Mutating a Minibinder Against a Terribacillus Immunoglobulin-Like Domain

The starting design was a 77-residue minibinder that laid its third strand along a strand of the target, an immunoglobulin-like domain-containing protein from Terribacillus. All structures and binding effects described here are model predictions, and experiments might show otherwise.

Target sequence: MKKRGLTLCLVMMLTGCNQQVEHLEPSTYENKILEMDQSTGITLVAEDVTITMEEDEIVYKIRNNTDKQIGVGREYVIEKKVNGEWMQVPFKKNIGFLADAQILFPHSEGRFTASFDVLDYNISEGEYRLIKPYGAIILYATFNVIR

Starting design: MKYVRVRRVKDKDGNTVYVTFIYDEDTNVLTVRIAPDPPPESEIPPGAEELPPELEDVDLDEIDKLLNPKSPDDVFR

Backbone model:
Amino acid sequence: MKKRGLTLCLVMMLTGCNQQVEHLEPSTYENKILEMDQSTGITLVAEDVTITMEEDEIVYKIRNNTDKQIGVGREYVIEKKVNGEWMQVPFKKNIGFLADAQILFPHSEGRFTASFDVLDYNISEGEYRLIKPYGAIILYATFNVIR
Amino acid sequence: MKYVRVRRVKDKDGNTVYVTFIYDEDTNVLTVRIAPDPPPESEIPPGAEELPPELEDVDLDEIDKLLNPKSPDDVFR
């Protein structure tokens, strides 16, 4: 038996066995979320706080509990909690959101969908949050992905 | 059911713009787009009804601010 197979396996094993820490960038929203006043009359919740890895989207609802119309853009951010820290889930290159306003009437609730197909990331088991900037405040909701 | 209206208006600077309103009853969301050109037919939901006038009573100045925010650096100089 020749030792060539062992040397080849070691090279391939070292290349394939390289344990990679996820190379996500830290959240840019965490400090603002921690510092902001959460009492605004506007809430964001995930429709299901737990989804499976087979799902390719998260459905969320925004409730306008104010006497005024509110508007949000289409933009959202997904973050994943990794080793106790919130990390950005990247978008695919050349992804843009339509530049329109989504209006919720006073004392009403709107239903929205955030697709994972625009993310440059395979959604795996873990704790995530959806982030929706709204003027000076950040709307967000945490959800879990399970097997 | 979806409802649509397209309006041709003047902005604050006197430029002609097109405001497209799309209301989706299933989501309860009114989508408003402001653009220099009319929406292409592909952006109009097929089979949409005409938007009732009361649903287009929105604050276009607030919508414009949402779509065109000032730079944070300009605000905090």
């Amino acid at each position: 038996m020749k030792k060539r197979g062992l040397t080849l396996c070691l090279v391939m094993m070292l290349t394939g066995c390289n344990q990679q820490v996820e190379h996500l960038e830290p959240s840019t929203y965490e400090n603002k979320i921690l510092e902001m006043d959460q009492s605004t009359g506007i809430t964001l919740v995930a429709e299901d706080v737990t989804i499976t890895m087979e799902e390719d989207e998260i459905v969320y609802k925004i409730r306008n509990n104010t006497d005024k119309q509110i508007g949000v853009g289409r933009e959202y951010v997904i973050e994943k909690k990794v080793n106790g820290e919130w990390m950005q889930v990247p978008f695919k290159k050349n992804i843009g959101f339509l530049a329109d306003a989504q209006i919720l009437f006073p004392h009403s609730e709107g239903r929205f969908t955030a697709s994972f197909d625009v993310l440059d990331y395979n959604i795996s088991e873990g704790e995530y949050r959806l982030i929706k900037p709204y003027g000076a405040i950040i709307l967000y909701a945490t959800f879990n992905v399970i097997r | 059911m979806k409802y649509v209206r397209v309006r041709r208006v003047k902005d604050k600077d006197g430029n002609t713009v097109y405001v497209t309103f799309i209301y989706d009853e299933d989501t309860n969301v009114l989508t408003v787009r402001i653009a220099p050109d009319p929406p292409p037919e592909s952006e109009i939901p097929p089979g949409a009804e005409e938007l009732p006038p009361e649903l287009e009573d929105v604050d276009l100045d607030e919508i414009d601010k949402l779509l065109n925010p000032k730079s944070p650096d300009d605000v905090f100089r």

The binder's Leu30 and Val32 formed backbone hydrogen bonds with the target's Ile103 and Ala101, while its Thr27 and Asn28 bonded to the backbone of Arg111 and Glu109. Binder residues Tyr23, Leu30 and Leu55 gathered around the target's Phe105, and a helix brought Ile63, Leu66 and Leu67 against Ala101. This design was the first reference, meaning the best design so far, on which each trial was built and against which it was judged.

The first trial introduced N28D and V29K, and predicted affinity was greatly lowered. Asn28 had bonded to the backbone of the target's Glu109, and Val29 had rested on Gln102, Gly110 and Phe112. The variant could not be placed reliably, but an acid near Glu109 and a charge on a partly nonpolar patch were both plausible liabilities.

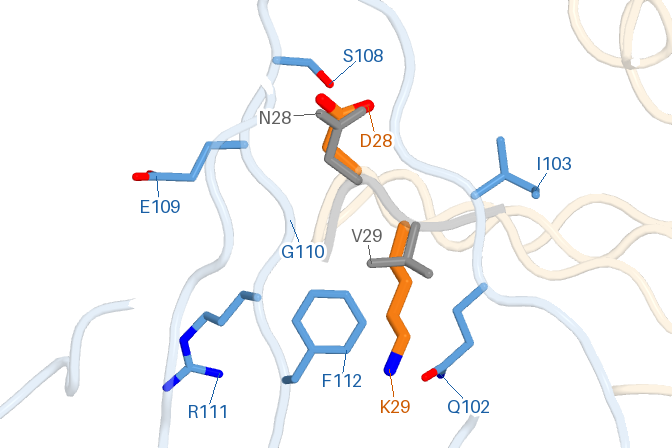
V29K and N28D laid onto the reference pose near target Gln102, Glu109 and Phe112, with old side chains gray, new ones orange and target residues blue. The close-ups each come from a single predicted structure, whose polar contacts are dashed; the text counts only contacts that most of the models share.

The R33M, L55Y, D57E variant was predicted to bind far worse. Met33 still touched the target's Asp100 but could not form the salt bridge of Arg33. Tyr55 lost the contact with Phe105, and Glu57 lost a backbone hydrogen bond to Gln69. The binder shifted, giving up its bonds to Glu109 and Arg111, and the few contacts gained apparently did not compensate.

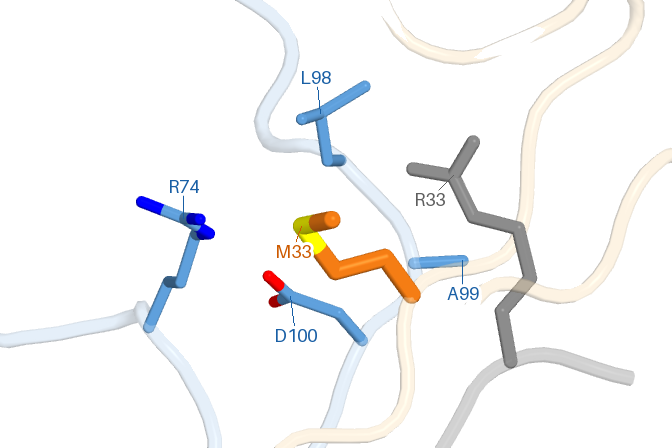
R33M beside target Arg74, Ala99 and Asp100.

When N28E and V58H were put into the binder, computed affinity fell sharply. No dependable pose emerged. Position 28 again carried an acid near the target's Glu109, while a larger, more polar histidine replaced the loop valine that had leaned on Gln69. Either could have been responsible.

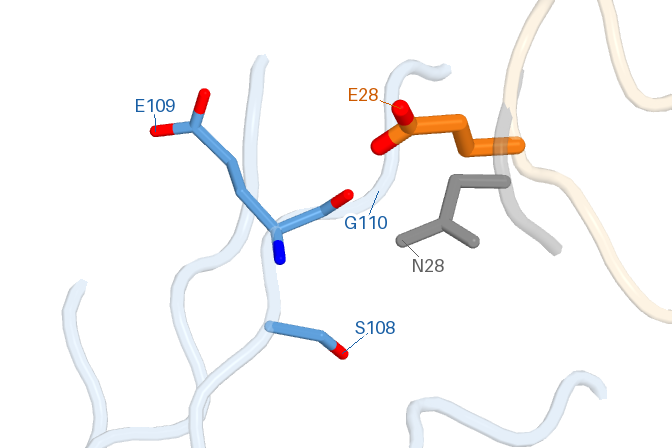
N28E laid onto the reference pose near target Ser108, Glu109 and Gly110.

With V32T, L66R and L67F, predicted affinity was again much lower, and the binder's placement was uncertain. Val32 had paired with the target's Ala101, Leu66 had covered Gly71, Val72 and Ala101, and Leu67 had met Asp100 and Ala101. These mostly small, nonpolar target residues may have accommodated a charged arginine or a bulky ring poorly.

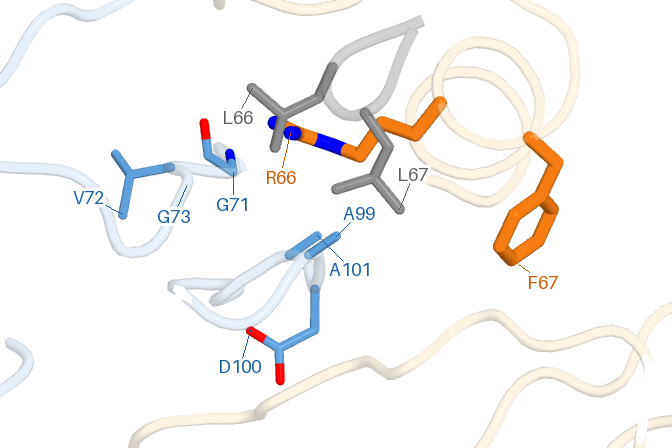
L66R and L67F laid onto the reference pose over target Val72, Asp100 and Ala101.

The V29T, V58P, L66F variant was also expected to bind far worse, and it yielded no trustworthy pose. Threonine added a hydroxyl where Val29 had touched the target's Phe112, proline constrained the loop beside Gln69, and phenylalanine enlarged the side chain facing Val72. Their effects could not be separated.

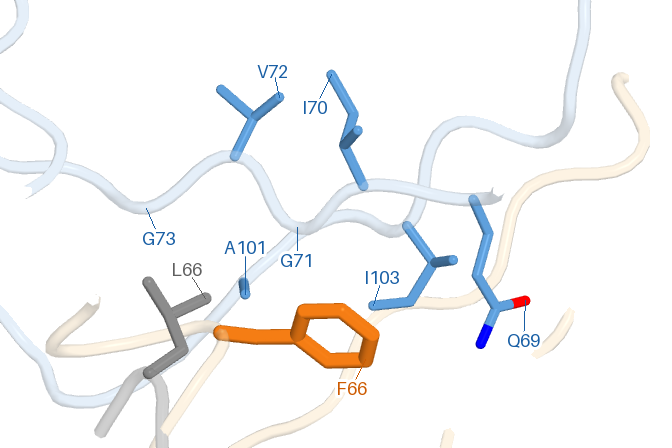
L66F near target Gly71, Val72 and Ala101.

When L30Q, D59P and L67Q went in, predicted affinity fell. Gln30 kept the backbone bond to the target's Ile103 and the contact with Phe105, but no longer packed against Ile103. Gln67 only grazed Ala99, and Pro59 lost a faint contact with Gln69. As the pose shifted, Leu55, Ile63 and Leu66 also lost contacts, suggesting that the nonpolar packing had loosened.

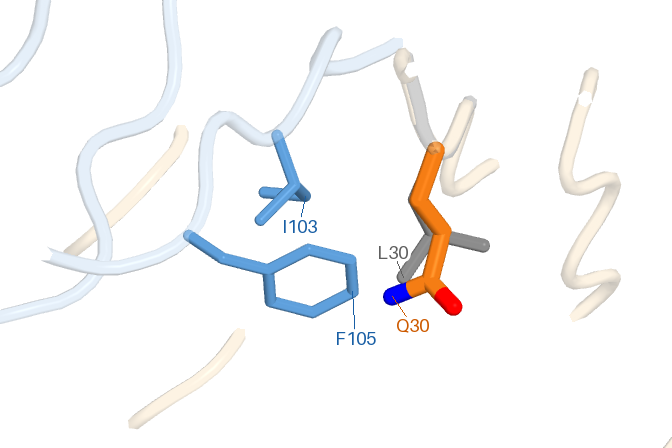
L30Q beside target Ile103 and Phe105.

The next trial combined I63V, L66I and L67A in the helix, and predicted affinity was raised. Val63 gave up the target's Ile103 and only brushed Ala101, Ile66 kept the contacts of leucine, and Ala67 lay on Ala99 and Asp100 instead of Asp100 and Ala101. The binder's Phe76 also gained contacts with Val72 and Tyr134. Compact side chains may have let the helix settle better, although no single mutation could be credited. All three were carried into the new reference.

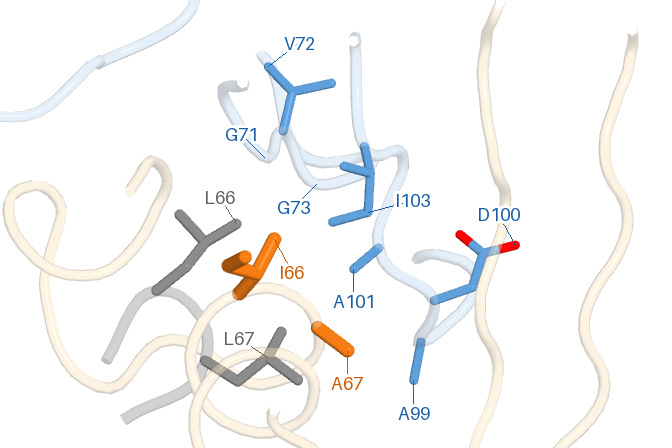
L66I and L67A against target Val72, Ala99, Asp100 and Ala101.

The V29H, V32N, F76W variant was predicted to bind far worse. In the new reference, Val29 touched the target's Leu104, Val32 paired with Ala101, and Phe76 lay among Val72, Lys132, Pro133 and Tyr134. The variant had no well-defined pose. Two polar replacements may have unsettled the pairing strand, or tryptophan may have been too large.

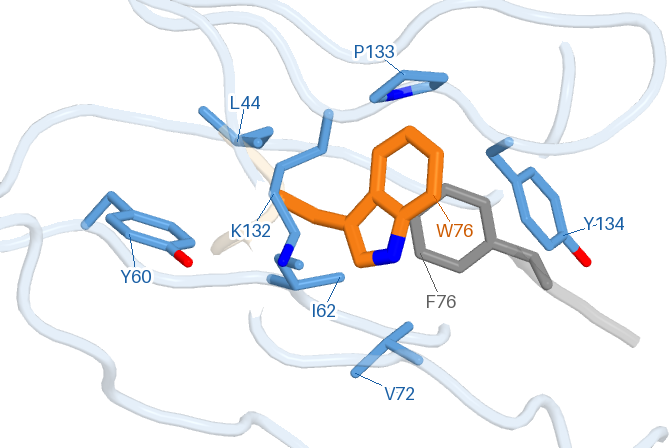
F76W laid onto the reference pose near target Val72, Lys132, Pro133 and Tyr134.

When V32F and L55F were introduced, computed affinity dropped steeply, and again the binder could not be placed with confidence. Both mutations were hydrophobic, so the difficulty was perhaps one of shape, with rigid rings replacing branched side chains beside the target's Ala101 and Phe105.

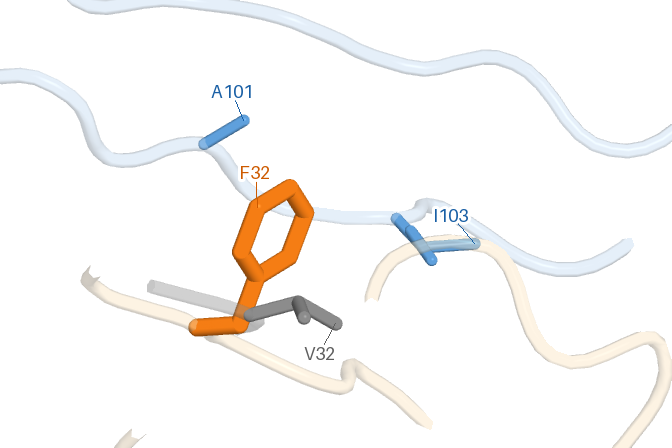
V32F near target Ala101 and Ile103.

With the loop mutations D37E and P72S, predicted affinity was raised. Neither Asp37 nor Glu37 held a steady target contact, and Ser72 lost the faint contacts of proline with the target's Pro133 and Gly135. The pose shifted, and Phe76 left Val72 and Tyr134. The contacts did not explain the gain. Both mutations were kept, and this variant became the reference.

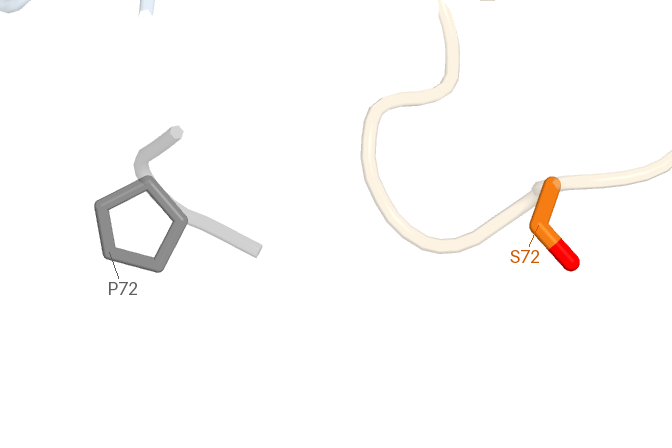
P72S, with the earlier binder laid onto the new pose and no target residue close enough to draw.

The Y23L, T27Q, V29L variant was expected to bind far worse. It adopted a different pose, in which Leu23 lacked the tyrosine's contact with the target's Phe105 and Gln27 made neither the backbone bond nor the packing with Arg111. Leu29 lay on Phe105 instead of Gln102, Gly110 and Phe112. Several anchors at this end of the interface had gone together.

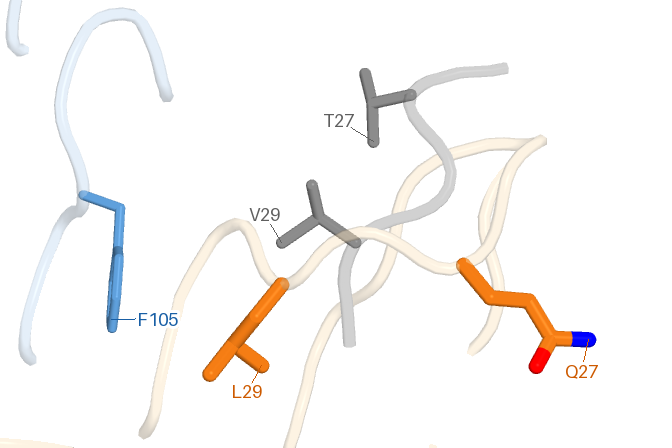
V29L and T27Q near target Phe105, with the earlier binder laid onto the new pose.

When R8E and K70E were put in, predicted affinity held about level. Neither position touched the target steadily before or after, which probably explained why two charge reversals mattered so little. The reference was retained.

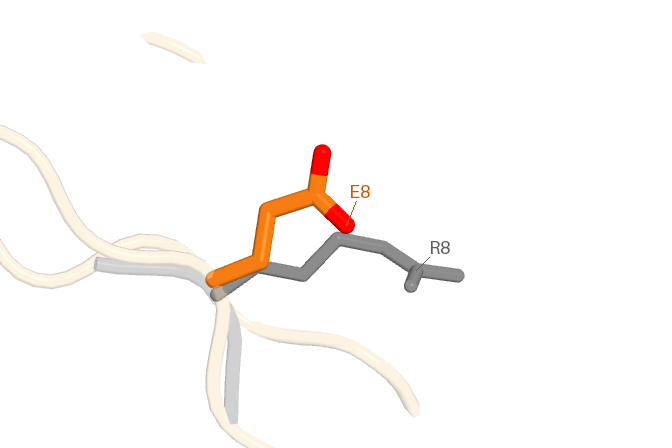
R8E, with no target residue close enough to draw.

The following trial paired V32A with V63I, and predicted affinity was greatly lowered. Ala32 kept the backbone bond to the target's Ala101, while Ile63 only skimmed that residue, on which Val63 now packed. Preserving the bond was therefore not enough. Valine favors strand geometry more than alanine does and may have steadied the pairing, though its role was not isolated.

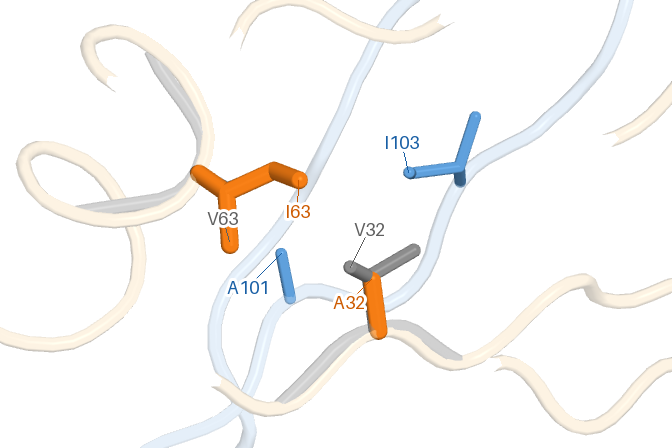
V32A and V63I beside target Ala101 and Ile103.

The N28D, L30I, A67S variant was predicted to bind far worse. Asp28 lost the hydrogen bond to the target's Glu109. Ile30, like glutamine earlier, kept the backbone bond to Ile103 but lost the packing against it, suggesting that leucine's shape mattered. Ser67 bonded to the backbone of Ala99, and the shifted pose gave Val58 and Asp59 new contacts, but Tyr23 left Phe105.

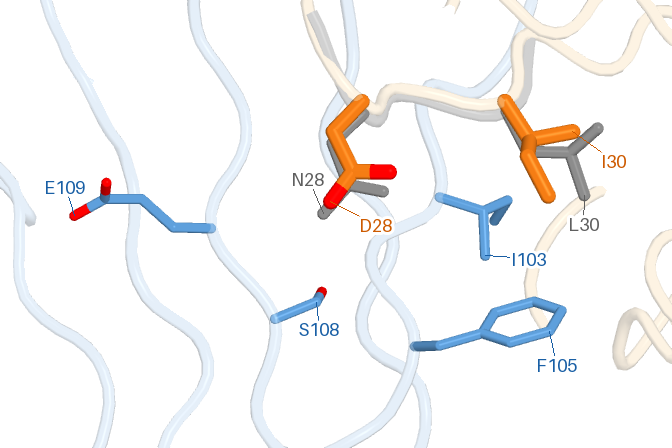
L30I and N28D near target Ile103, Phe105 and Glu109.

When E49K and D64Y were introduced, computed affinity fell sharply. Neither position had a steady target contact in either design. Nevertheless, the binder's Thr27 and Asn28 lost their bonds to Arg111 and Glu109, with Asn28 bonding to Phe105 instead and Val29 touching Leu104. The effect was presumably indirect.

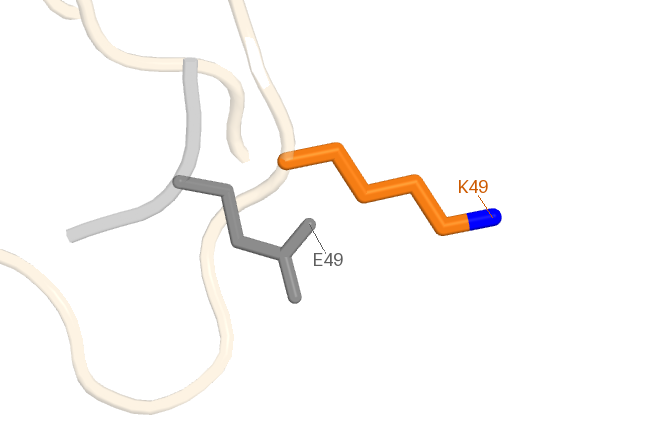
E49K, with no target residue close enough to draw.

With V63I, D64Y and S72P, predicted affinity was lowered. Ile63 reached the target's Ile103 as well as Ala101, while Tyr64 and Pro72 made no steady contact. The added packing did not account for the decline, which could have come from undoing two earlier mutations or from the tyrosine.

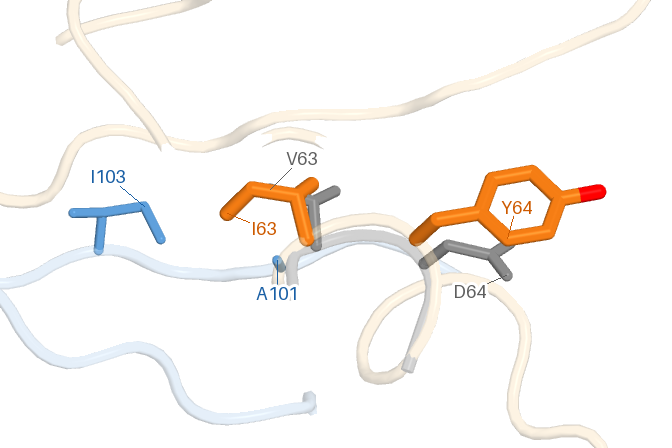
V63I and D64Y, with target Ala101 and Ile103.

The V4A, D13N variant showed no real gain or loss in predicted binding. Both positions stayed clear of the target before and after, and the reference stood.

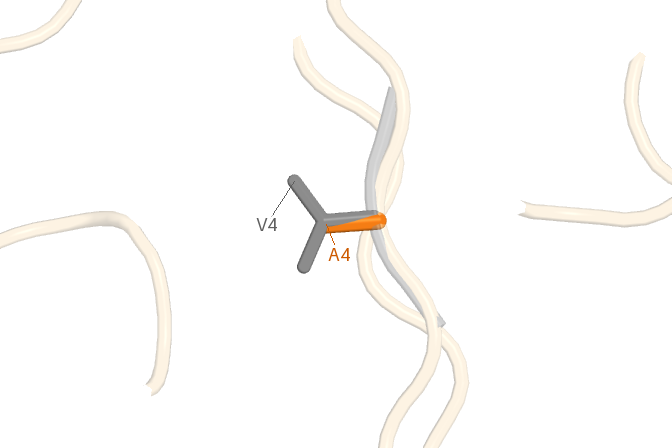
V4A, with no target residue close enough to draw.

The best design overall thus carried D37E, I63V, L66I, L67A and P72S. It had a confidently modelled interface and was predicted to bind far better than the starting design.

Final design: MKYVRVRRVKDKDGNTVYVTFIYDEDTNVLTVRIAPEPPPESEIPPGAEELPPELEDVDLDEVDKIANPKSSDDVFR

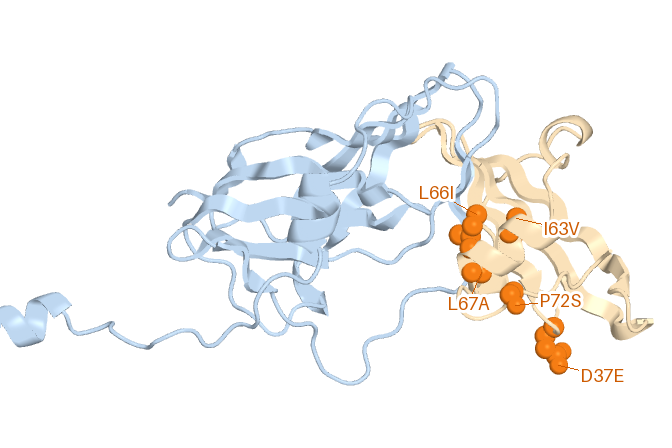
The final complex, with the target pale blue, the binder pale orange and the mutated side chains as orange spheres.

For this target, the predictions favored a binder strand paired with Ala101 and Ile103, with valine at binder position 32 and leucine at 30. They favored keeping Tyr23 and Leu55 around the target's Phe105, Thr27 against Arg111, a neutral Asn28 beside Glu109, and a small nonpolar Val29 against Gln102, Gly110 and Phe112. Thr31 and Arg33 remained against Asp100. In the helix, compact nonpolar Val63, Ile66 and Ala67 suited the surface formed by the target's Gly71, Val72 and Ala99 to Ala101.

The predictions disfavored acids at binder position 28, polar or larger residues at 29, any tested departure from Val32, aromatic rings at 55 and 66, and charge at 66. Because mutations always came in groups, these preferences remain inferences. Positions outside the interface also called for care, since changes there were predicted to help, to harm or to do almost nothing.